Swapping side chains on a minibinder for a DUF4160 protein

The target was a bacterial DUF4160 domain-containing protein.

Target sequence: MPTVLQKQGWRLFFYYNERNEPPHIHAQKGDVDCKFWLIAPRFEIEEAYGYNLSPKDRRAVRQIIFENFDYLISEYRRIHKGNDP

Starting binder sequence: NKQKEKEKGLSPEEEEKIYEQTMKILNERIEDYKKNVKDDDDEEKKDEMLIWAYGLATYLAKRKLRKEGLDDDPVLVYKLTNIIFREILKLMQ

Predicted structure:
């Protein structure tokens, strides 16, 4: 599981076995476990799921995702291309 | 190949198309925000808009700086982000 960003206790990462899915990001902090679809054409995210995801933690992780949006999209595409970077 | 990737950006037409699309997204989101913020219970909507807007400002700042090879300078990114964010705030009023 490549970690692409660690910030404010959050670990943002991808699973290798999800390469056929649309762009997304997984995030974990403690027992919080969530996934967001990254909707690049509209600069938007959609929550796929959120376990133990309080409103405060949802705000925090959404802020991190939006502030790093271009980087996360870029890393998703690089890791899931199947080619050398 | 690093140098090749640095020098090989999107064409000017591709960059302008991305910019136009981004401005359309921004304008549509601002119009939606103005329509919905007039409700009394909109504090969460305002907060979500601010998070989104700051993220979009960061995106625009990084794209502009990348064209000049300056997007690795966090101080420049921060400064330009805040300039863009303040302009977005003016449009939200």
């Amino acid at each position: 599981m490549p970690t692409v960003l660690q910030k404010q206790g959050w670990r943002l990462f991808f699973y290798y076995n999800e390469r056929n899915e649309p762009p997304h990001i997984h995030a974990q902090k403690g027992d919080v476990d969530c996934k967001f679809w990254l909707i690049a054409p509209r600069f938007e995210i959609e929550e796929a799921y959120g376990y133990n995801l309080s409103p405060k933690d949802r705000r925090a992780v959404r802020q991190i995702i939006f502030e790093n949006f271009d980087y996360l999209i870029s890393e998703y595409r690089r890791i899931h291309k199947g080619n050398d970077p | 190949n690093k140098q090749k990737e640095k020098e090989k950006g999107l064409s000017p037409e591709e960059e302008e198309k991305i910019y136009e699309q981004t401005m359309k997204i921004l304008n549509e989101r601002i119009e939606d925000y103005k329509k919905n913020v007039k409700d009394d219970d909109d504090e969460e909507k305002k907060d979500e808009m601010l998070i989104w807007a700051y993220g979009l400002a960061t995106y625009l700042a990084k794209r502009k700086l990348r064209k000049e090879g300056l997007d690795d300078d966090p101080v420049l990114v921060y400064k330009l982000t805040n300039i863009i964010f303040r302009e977005i705030l003016k449009l939200m009023q």

All structures and effects on binding here were computed, not measured, and may be mistaken.

Round 1. The swaps I51→L, L56→V and K62→R made a far poorer predicted binder than the starting design. The binder's I51 had rested against target R59 and Q63, its L56 against target F43, and its K62 had grazed target E67 and N68. The variant could not be placed reliably. Each swap preserved side-chain chemistry, which suggests that shape mattered.

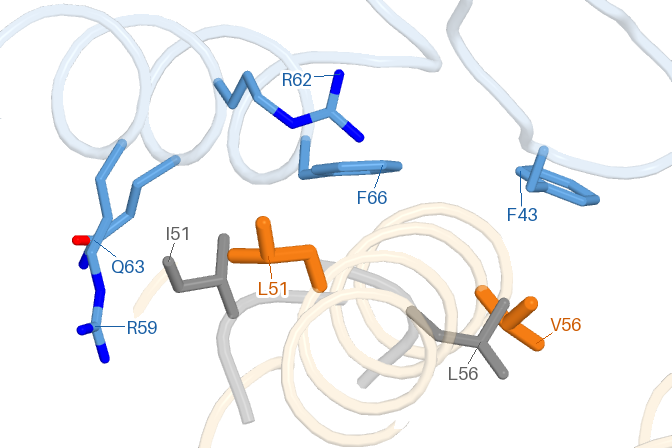
I51→L and L56→V near target F43, R59 and Q63, with old side chains in gray, new ones in orange and target residues in blue. Dashes in these pictures mark polar contacts in a single prediction; the text goes by what most predictions agree on, which may be fewer bonds.

Round 2. With I25→H, R29→H and L56→F, predicted affinity decreased sharply. The binder's H25 kept the contact with target R42 and added packing and a backbone hydrogen bond at target P41, while its F56 still met target F43. At binder position 29, however, a salt bridge to target E44 became a hydrogen bond. Losing that charge pairing may have outweighed the new contacts.

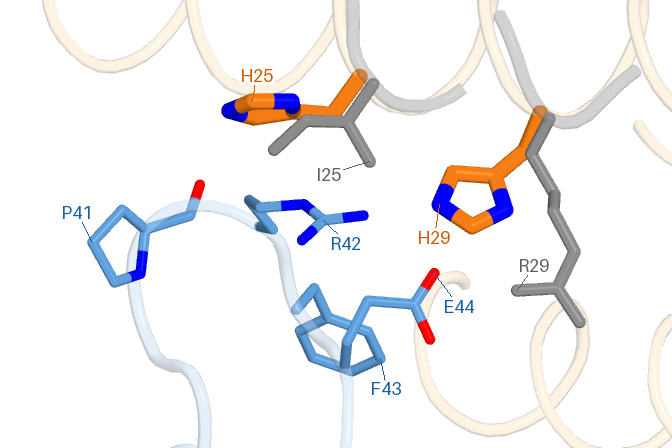
I25→H and R29→H beside target P41, R42, F43 and E44.

Round 3. Combining W52→I, G55→V and L56→W was predicted to be strongly deleterious. The binder's W52 had lain against target F43 and F66 and hydrogen-bonded to the backbone of the former. Isoleucine has neither the broad ring nor a side-chain donor, and the other swaps added bulk nearby. No dependable pose emerged.

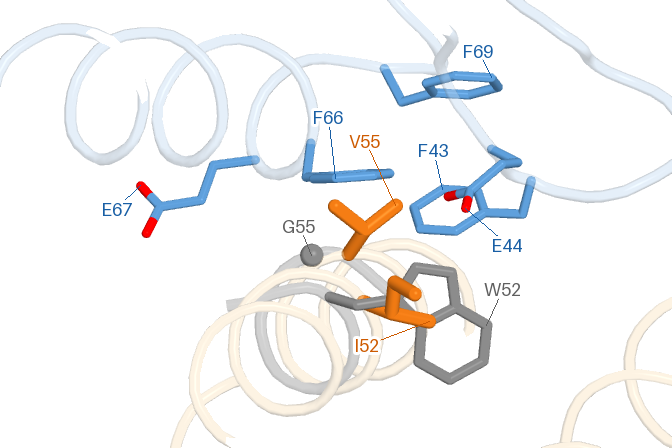
W52→I and G55→V, overlaid on the earlier pose, near target F43, F66 and E67.

Round 4. A variant carrying R29→D, L56→Y and R66→L was far inferior by the score. The two binder arginines had formed salt bridges with target E44 and D70, respectively. The new arrangement was uncertain, but both positive charges were gone, and an aspartate facing target E44 would probably be repelled.

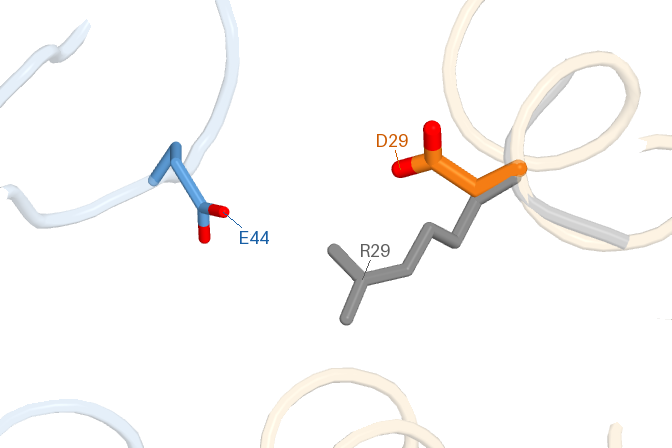
R29→D and target E44, with the variant laid onto the earlier pose.

Round 5. Together, D47→N, L56→N and R66→Y were expected to hurt badly. They removed the binder charges that had paired with target R59 and D70, and put a polar amide where leucine had covered target F43. Any of these could explain why the binder found no clear placement.

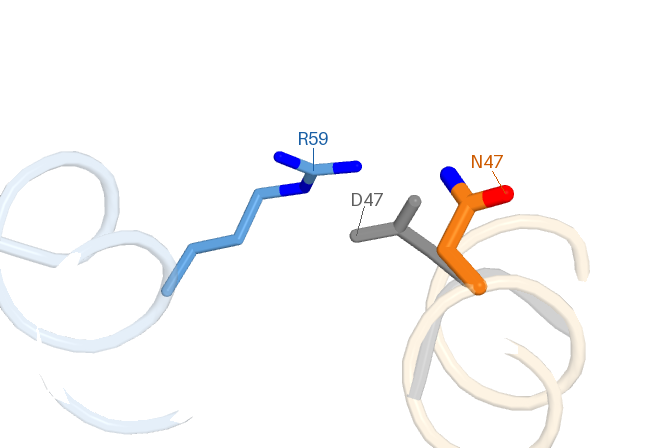
D47→N beside target R59, superimposed on the earlier pose.

Round 6. Predicted affinity decreased steeply after R29→H, L56→V and Y59→E. The binder's Y59 had leaned on target F43 and D70. Glutamate took away that ring and would have brought a negative charge toward the acidic target D70, a plausible conflict, though there was no trustworthy pose to check.

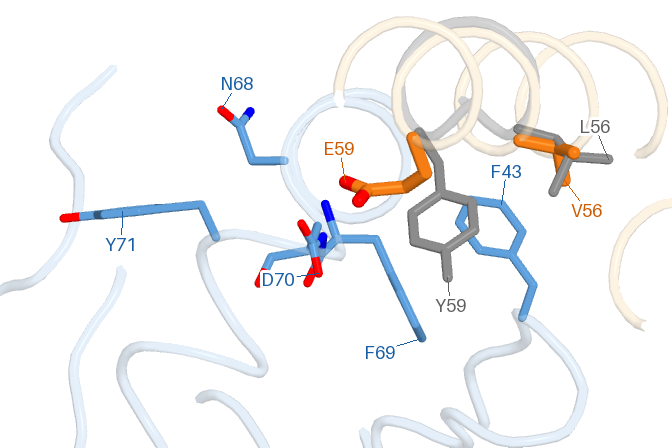
Y59→E and L56→V, overlaid on the earlier pose, near target F43 and D70.

Round 7. The set R29→H, I51→K and G55→D gave a much poorer predicted binder, with no settled position on the target. Lysine would have put a positive charge beside target R59. The binder's G55 had only brushed target F43, F66 and E67, but glycine can let a helix sit close, and aspartate may have lacked room there.

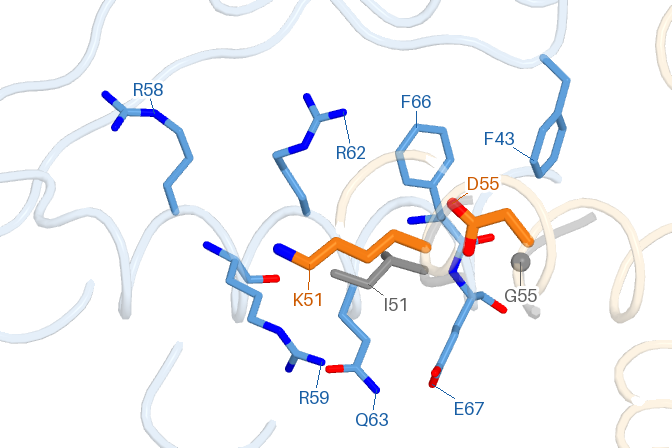
I51→K and G55→D on the earlier pose, among target F43, R59, F66 and E67.

Round 8. Swapping R29→Y, I51→R and G55→A was predicted to be highly deleterious. The charge that paired with target E44 was lost, and arginine replaced a hydrophobic contact near the basic target R59. No convincing complex resulted. With such company, the small alanine swap could not be judged separately.

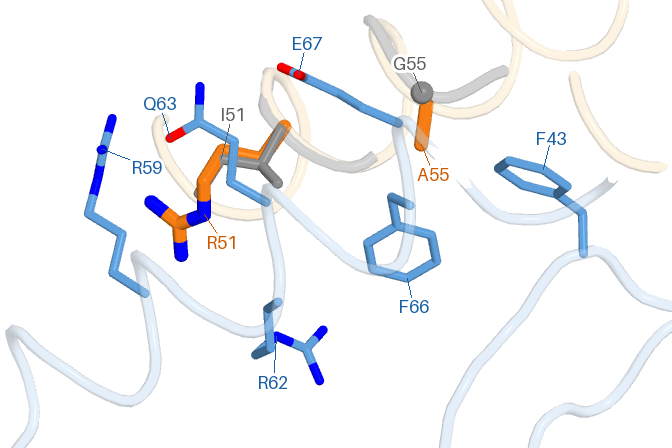
I51→R and G55→A, laid onto the earlier pose, near target R59, R62 and F66.

Round 9. The trio Q21→N, Y54→F and L56→E scored as far inferior, so the starting design remained the current lead. The binder's Q21 had hydrogen-bonded to the backbone of target P41, and its Y54 had rested on target E67. The variant's contacts were unresolved, but a charged glutamate against the ring of target F43 was a likely liability.

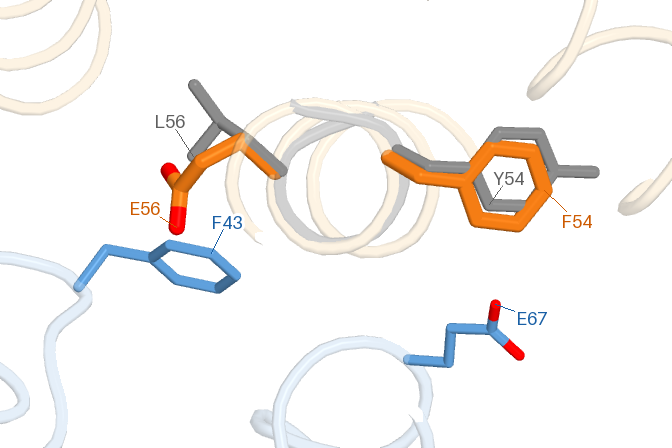
Y54→F and L56→E with target F43 and E67, overlaid on the earlier pose.

Round 10. With K6→S, Q21→E and T58→V, predicted affinity increased, and all three were carried forward in the current lead. Binder position 6 had no stable target contact before or after, and position 21 lost its hydrogen bond to target P41. The binder's V58, similar in shape to threonine but without the hydroxyl, still only skimmed target E67. These contacts did not explain the gain.

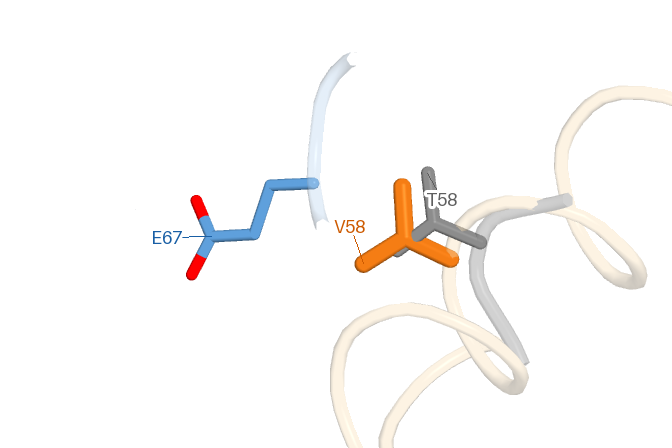
T58→V next to target E67.

Round 11. Applied to the current lead, D47→I, E48→Q and R63→Y were expected to hurt greatly. Of these binder residues, only D47 had held a steady contact, combining packing and a salt bridge with target R59. Removing two acids near a basic stretch of the target may be why the variant had no well-defined pose.

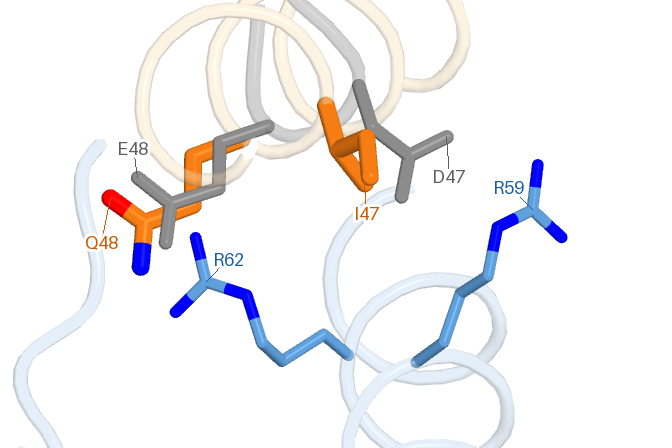
D47→I and E48→Q, superimposed on the earlier pose, near target R59 and R62.

Round 12. The swaps N1→V, E7→L and E48→Q produced a far poorer predicted binder that could not be docked with confidence. None of the original residues had touched the target consistently, so the contacts offered no explanation. The binder's E48 did lie near target R62, and a looser electrostatic attraction may have been lost.

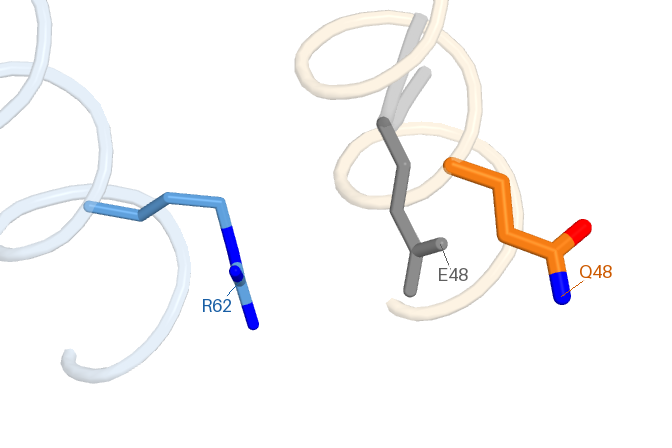
E48→Q beside target R62.

Round 13. Introducing E28→D, W52→H and R63→Q decreased predicted affinity by a wide margin. The binder's H52 retained the backbone hydrogen bond to target F43 and the packing against target F43 and F66, while the other two positions stayed without stable contacts. Histidine's smaller ring may have buried less hydrophobic surface, although this swap was not tested alone.

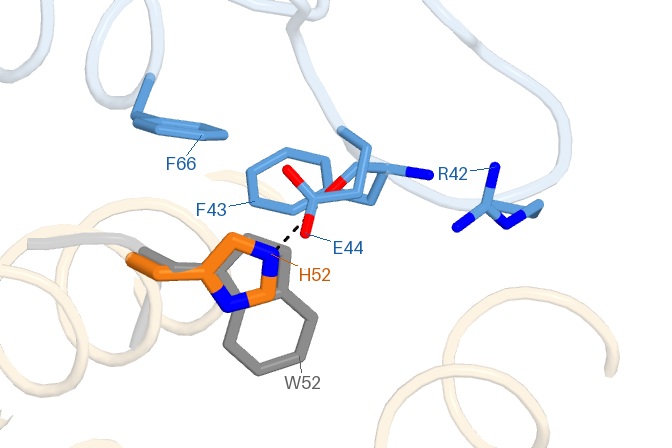
W52→H among target R42, F43, E44 and F66.

Round 14. The combination S6→N, R29→G and I51→E was far inferior by the score and yielded no credible pose. Glycine removed the salt bridge to target E44 and may have loosened the binder's second helix. In the current lead, binder I51 nestled against target R59, Q63 and F66, a setting that may suit a hydrophobic side chain better than a charge of either sign.

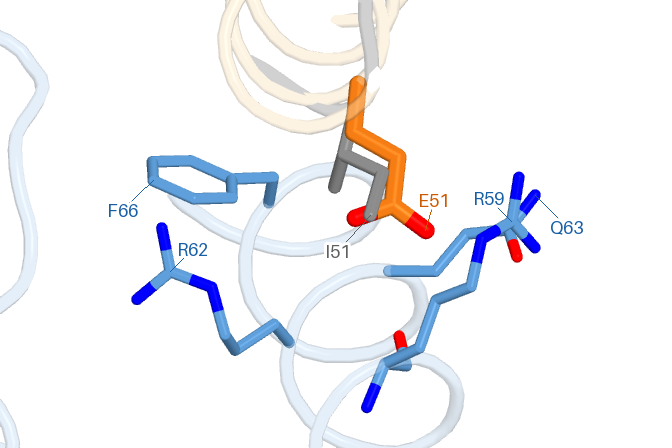
I51→E on the earlier pose, near target R59, Q63 and F66.

Round 15. Making E7→D, D47→G and I51→R was predicted to be severely deleterious. Binder position 7 had no regular partner, but positions 47 and 51 had both engaged target R59. That arginine would have lost an acidic partner and gained a positive neighbour, which may explain why the placement became unreliable.

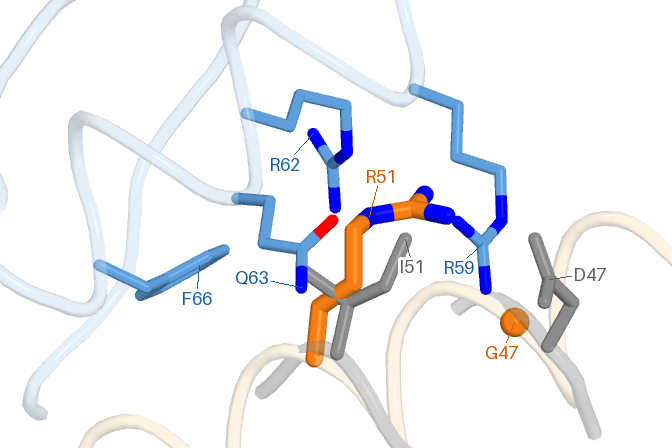
I51→R and D47→G, overlaid on the earlier pose, near target R59, R62 and Q63.

Round 16. The set E7→F, L56→M and N82→Q gave a better predicted binder, which became the current lead. The binder's M56 lay against target F43 as leucine had, and its positions 7 and 82 still made no lasting target contact. Elsewhere, the unchanged binder E48 gained a salt bridge to target R62. Flexible, hydrophobic methionine may have let the helix settle more comfortably, but the gain belonged to the three swaps together.

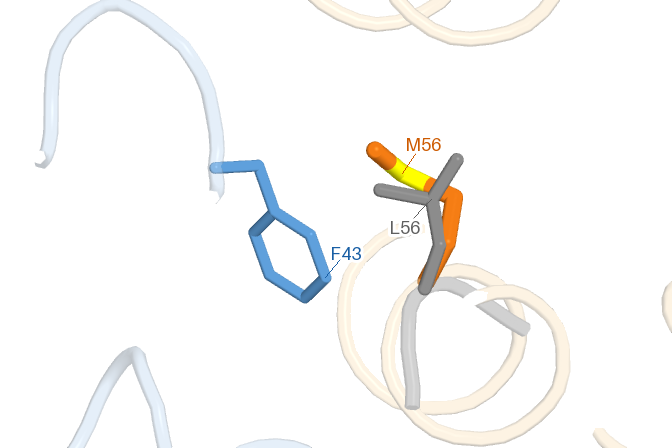
L56→M against target F43.

Round 17. Together, R29→Y, Y54→H and G55→F were expected to hurt substantially. They removed the salt bridge to target E44, changed the ring resting on target E67, and put a large side chain where glycine had approached target F43 and F66. Crowding was a reasonable suspect, though the complex was too uncertain to show it.

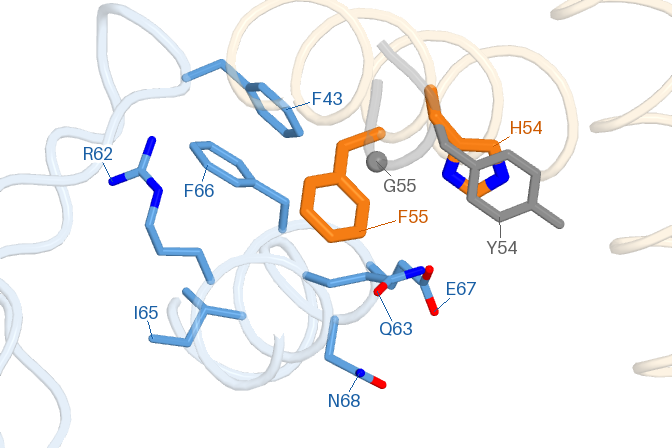
Y54→H and G55→F, laid onto the earlier pose, near target F43, F66 and E67.

Round 18. Predicted affinity decreased greatly with E5→K, T22→N and D47→A, and the binder shifted on the target. Its A47 lost both the packing and the salt bridge with target R59, perhaps releasing an anchor. Its N22 picked up only glancing contacts with target P41 and F43, and its position 5 remained away from the interface.

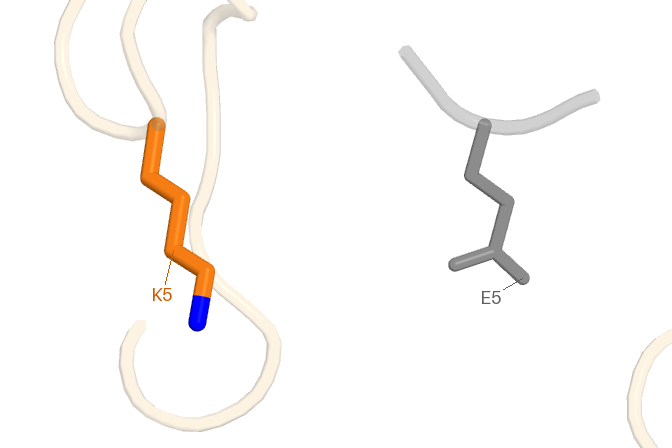
E5→K, with the old binder laid onto the new pose and no target residue close enough to draw.

Round 19. The swaps E15→L, K45→A and L70→K were predicted to be deleterious, though less so than the other rejected sets, and the current lead stood. None of these binder positions had a steady target contact before or after, so any cause may have been indirect, perhaps through the binder's own fold.

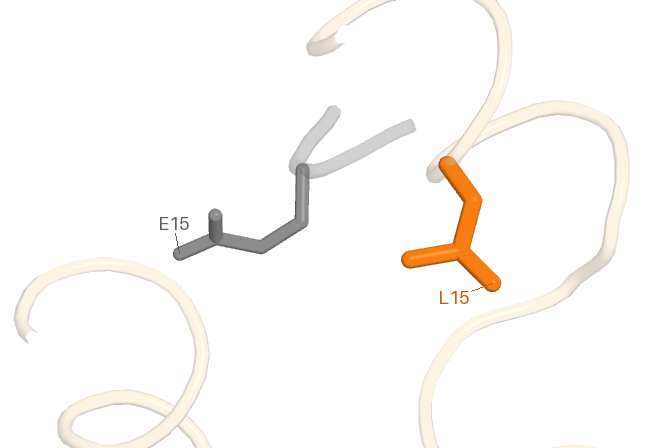
E15→L, with the old binder overlaid on the new pose and no target residue within drawing range.

The best design was the one from round 16, a far better predicted binder than the start, with a confidently modelled interface. It carried K6→S, E7→F, Q21→E, L56→M, T58→V and N82→Q.

Final binder sequence: NKQKESFKGLSPEEEEKIYEETMKILNERIEDYKKNVKDDDDEEKKDEMLIWAYGMAVYLAKRKLRKEGLDDDPVLVYKLTQIIFREILKLMQ

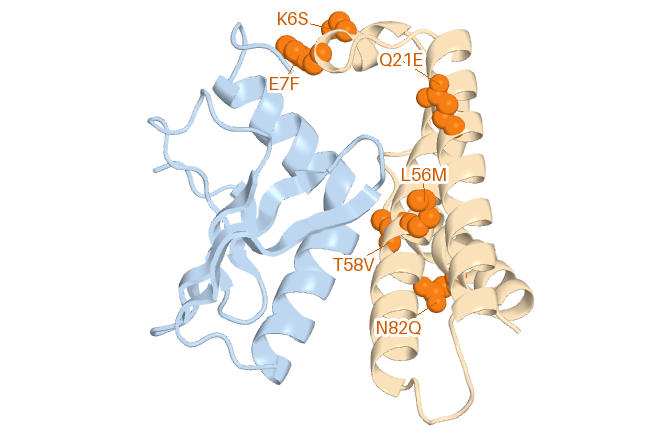
The final complex, with the target in pale blue, the binder in pale orange and side chains that differ from the start as orange spheres.

Because swaps always came in threes, preferences at single positions are inferences. The predictions favored a hydrophobic centre on the binder's third helix: tryptophan at 52 to cover target F43 and F66 and reach the target backbone, with methionine or leucine at 56 and tyrosine at 59 also against target F43. Around it, binder I25 met target R42, binder I51 met target R59 and Q63, and binder Y54 met target E67.

They also favored complementary charges at the edges. In the final model, binder D47 and E48 paired with target R59 and R62, binder R29 with target E44, and binder R63 and R66 with target D70. By these predictions, a binder should avoid losing those charges, shrinking its W52, placing charged residues at its positions 51, 56 or 59, or adding a side chain at its G55.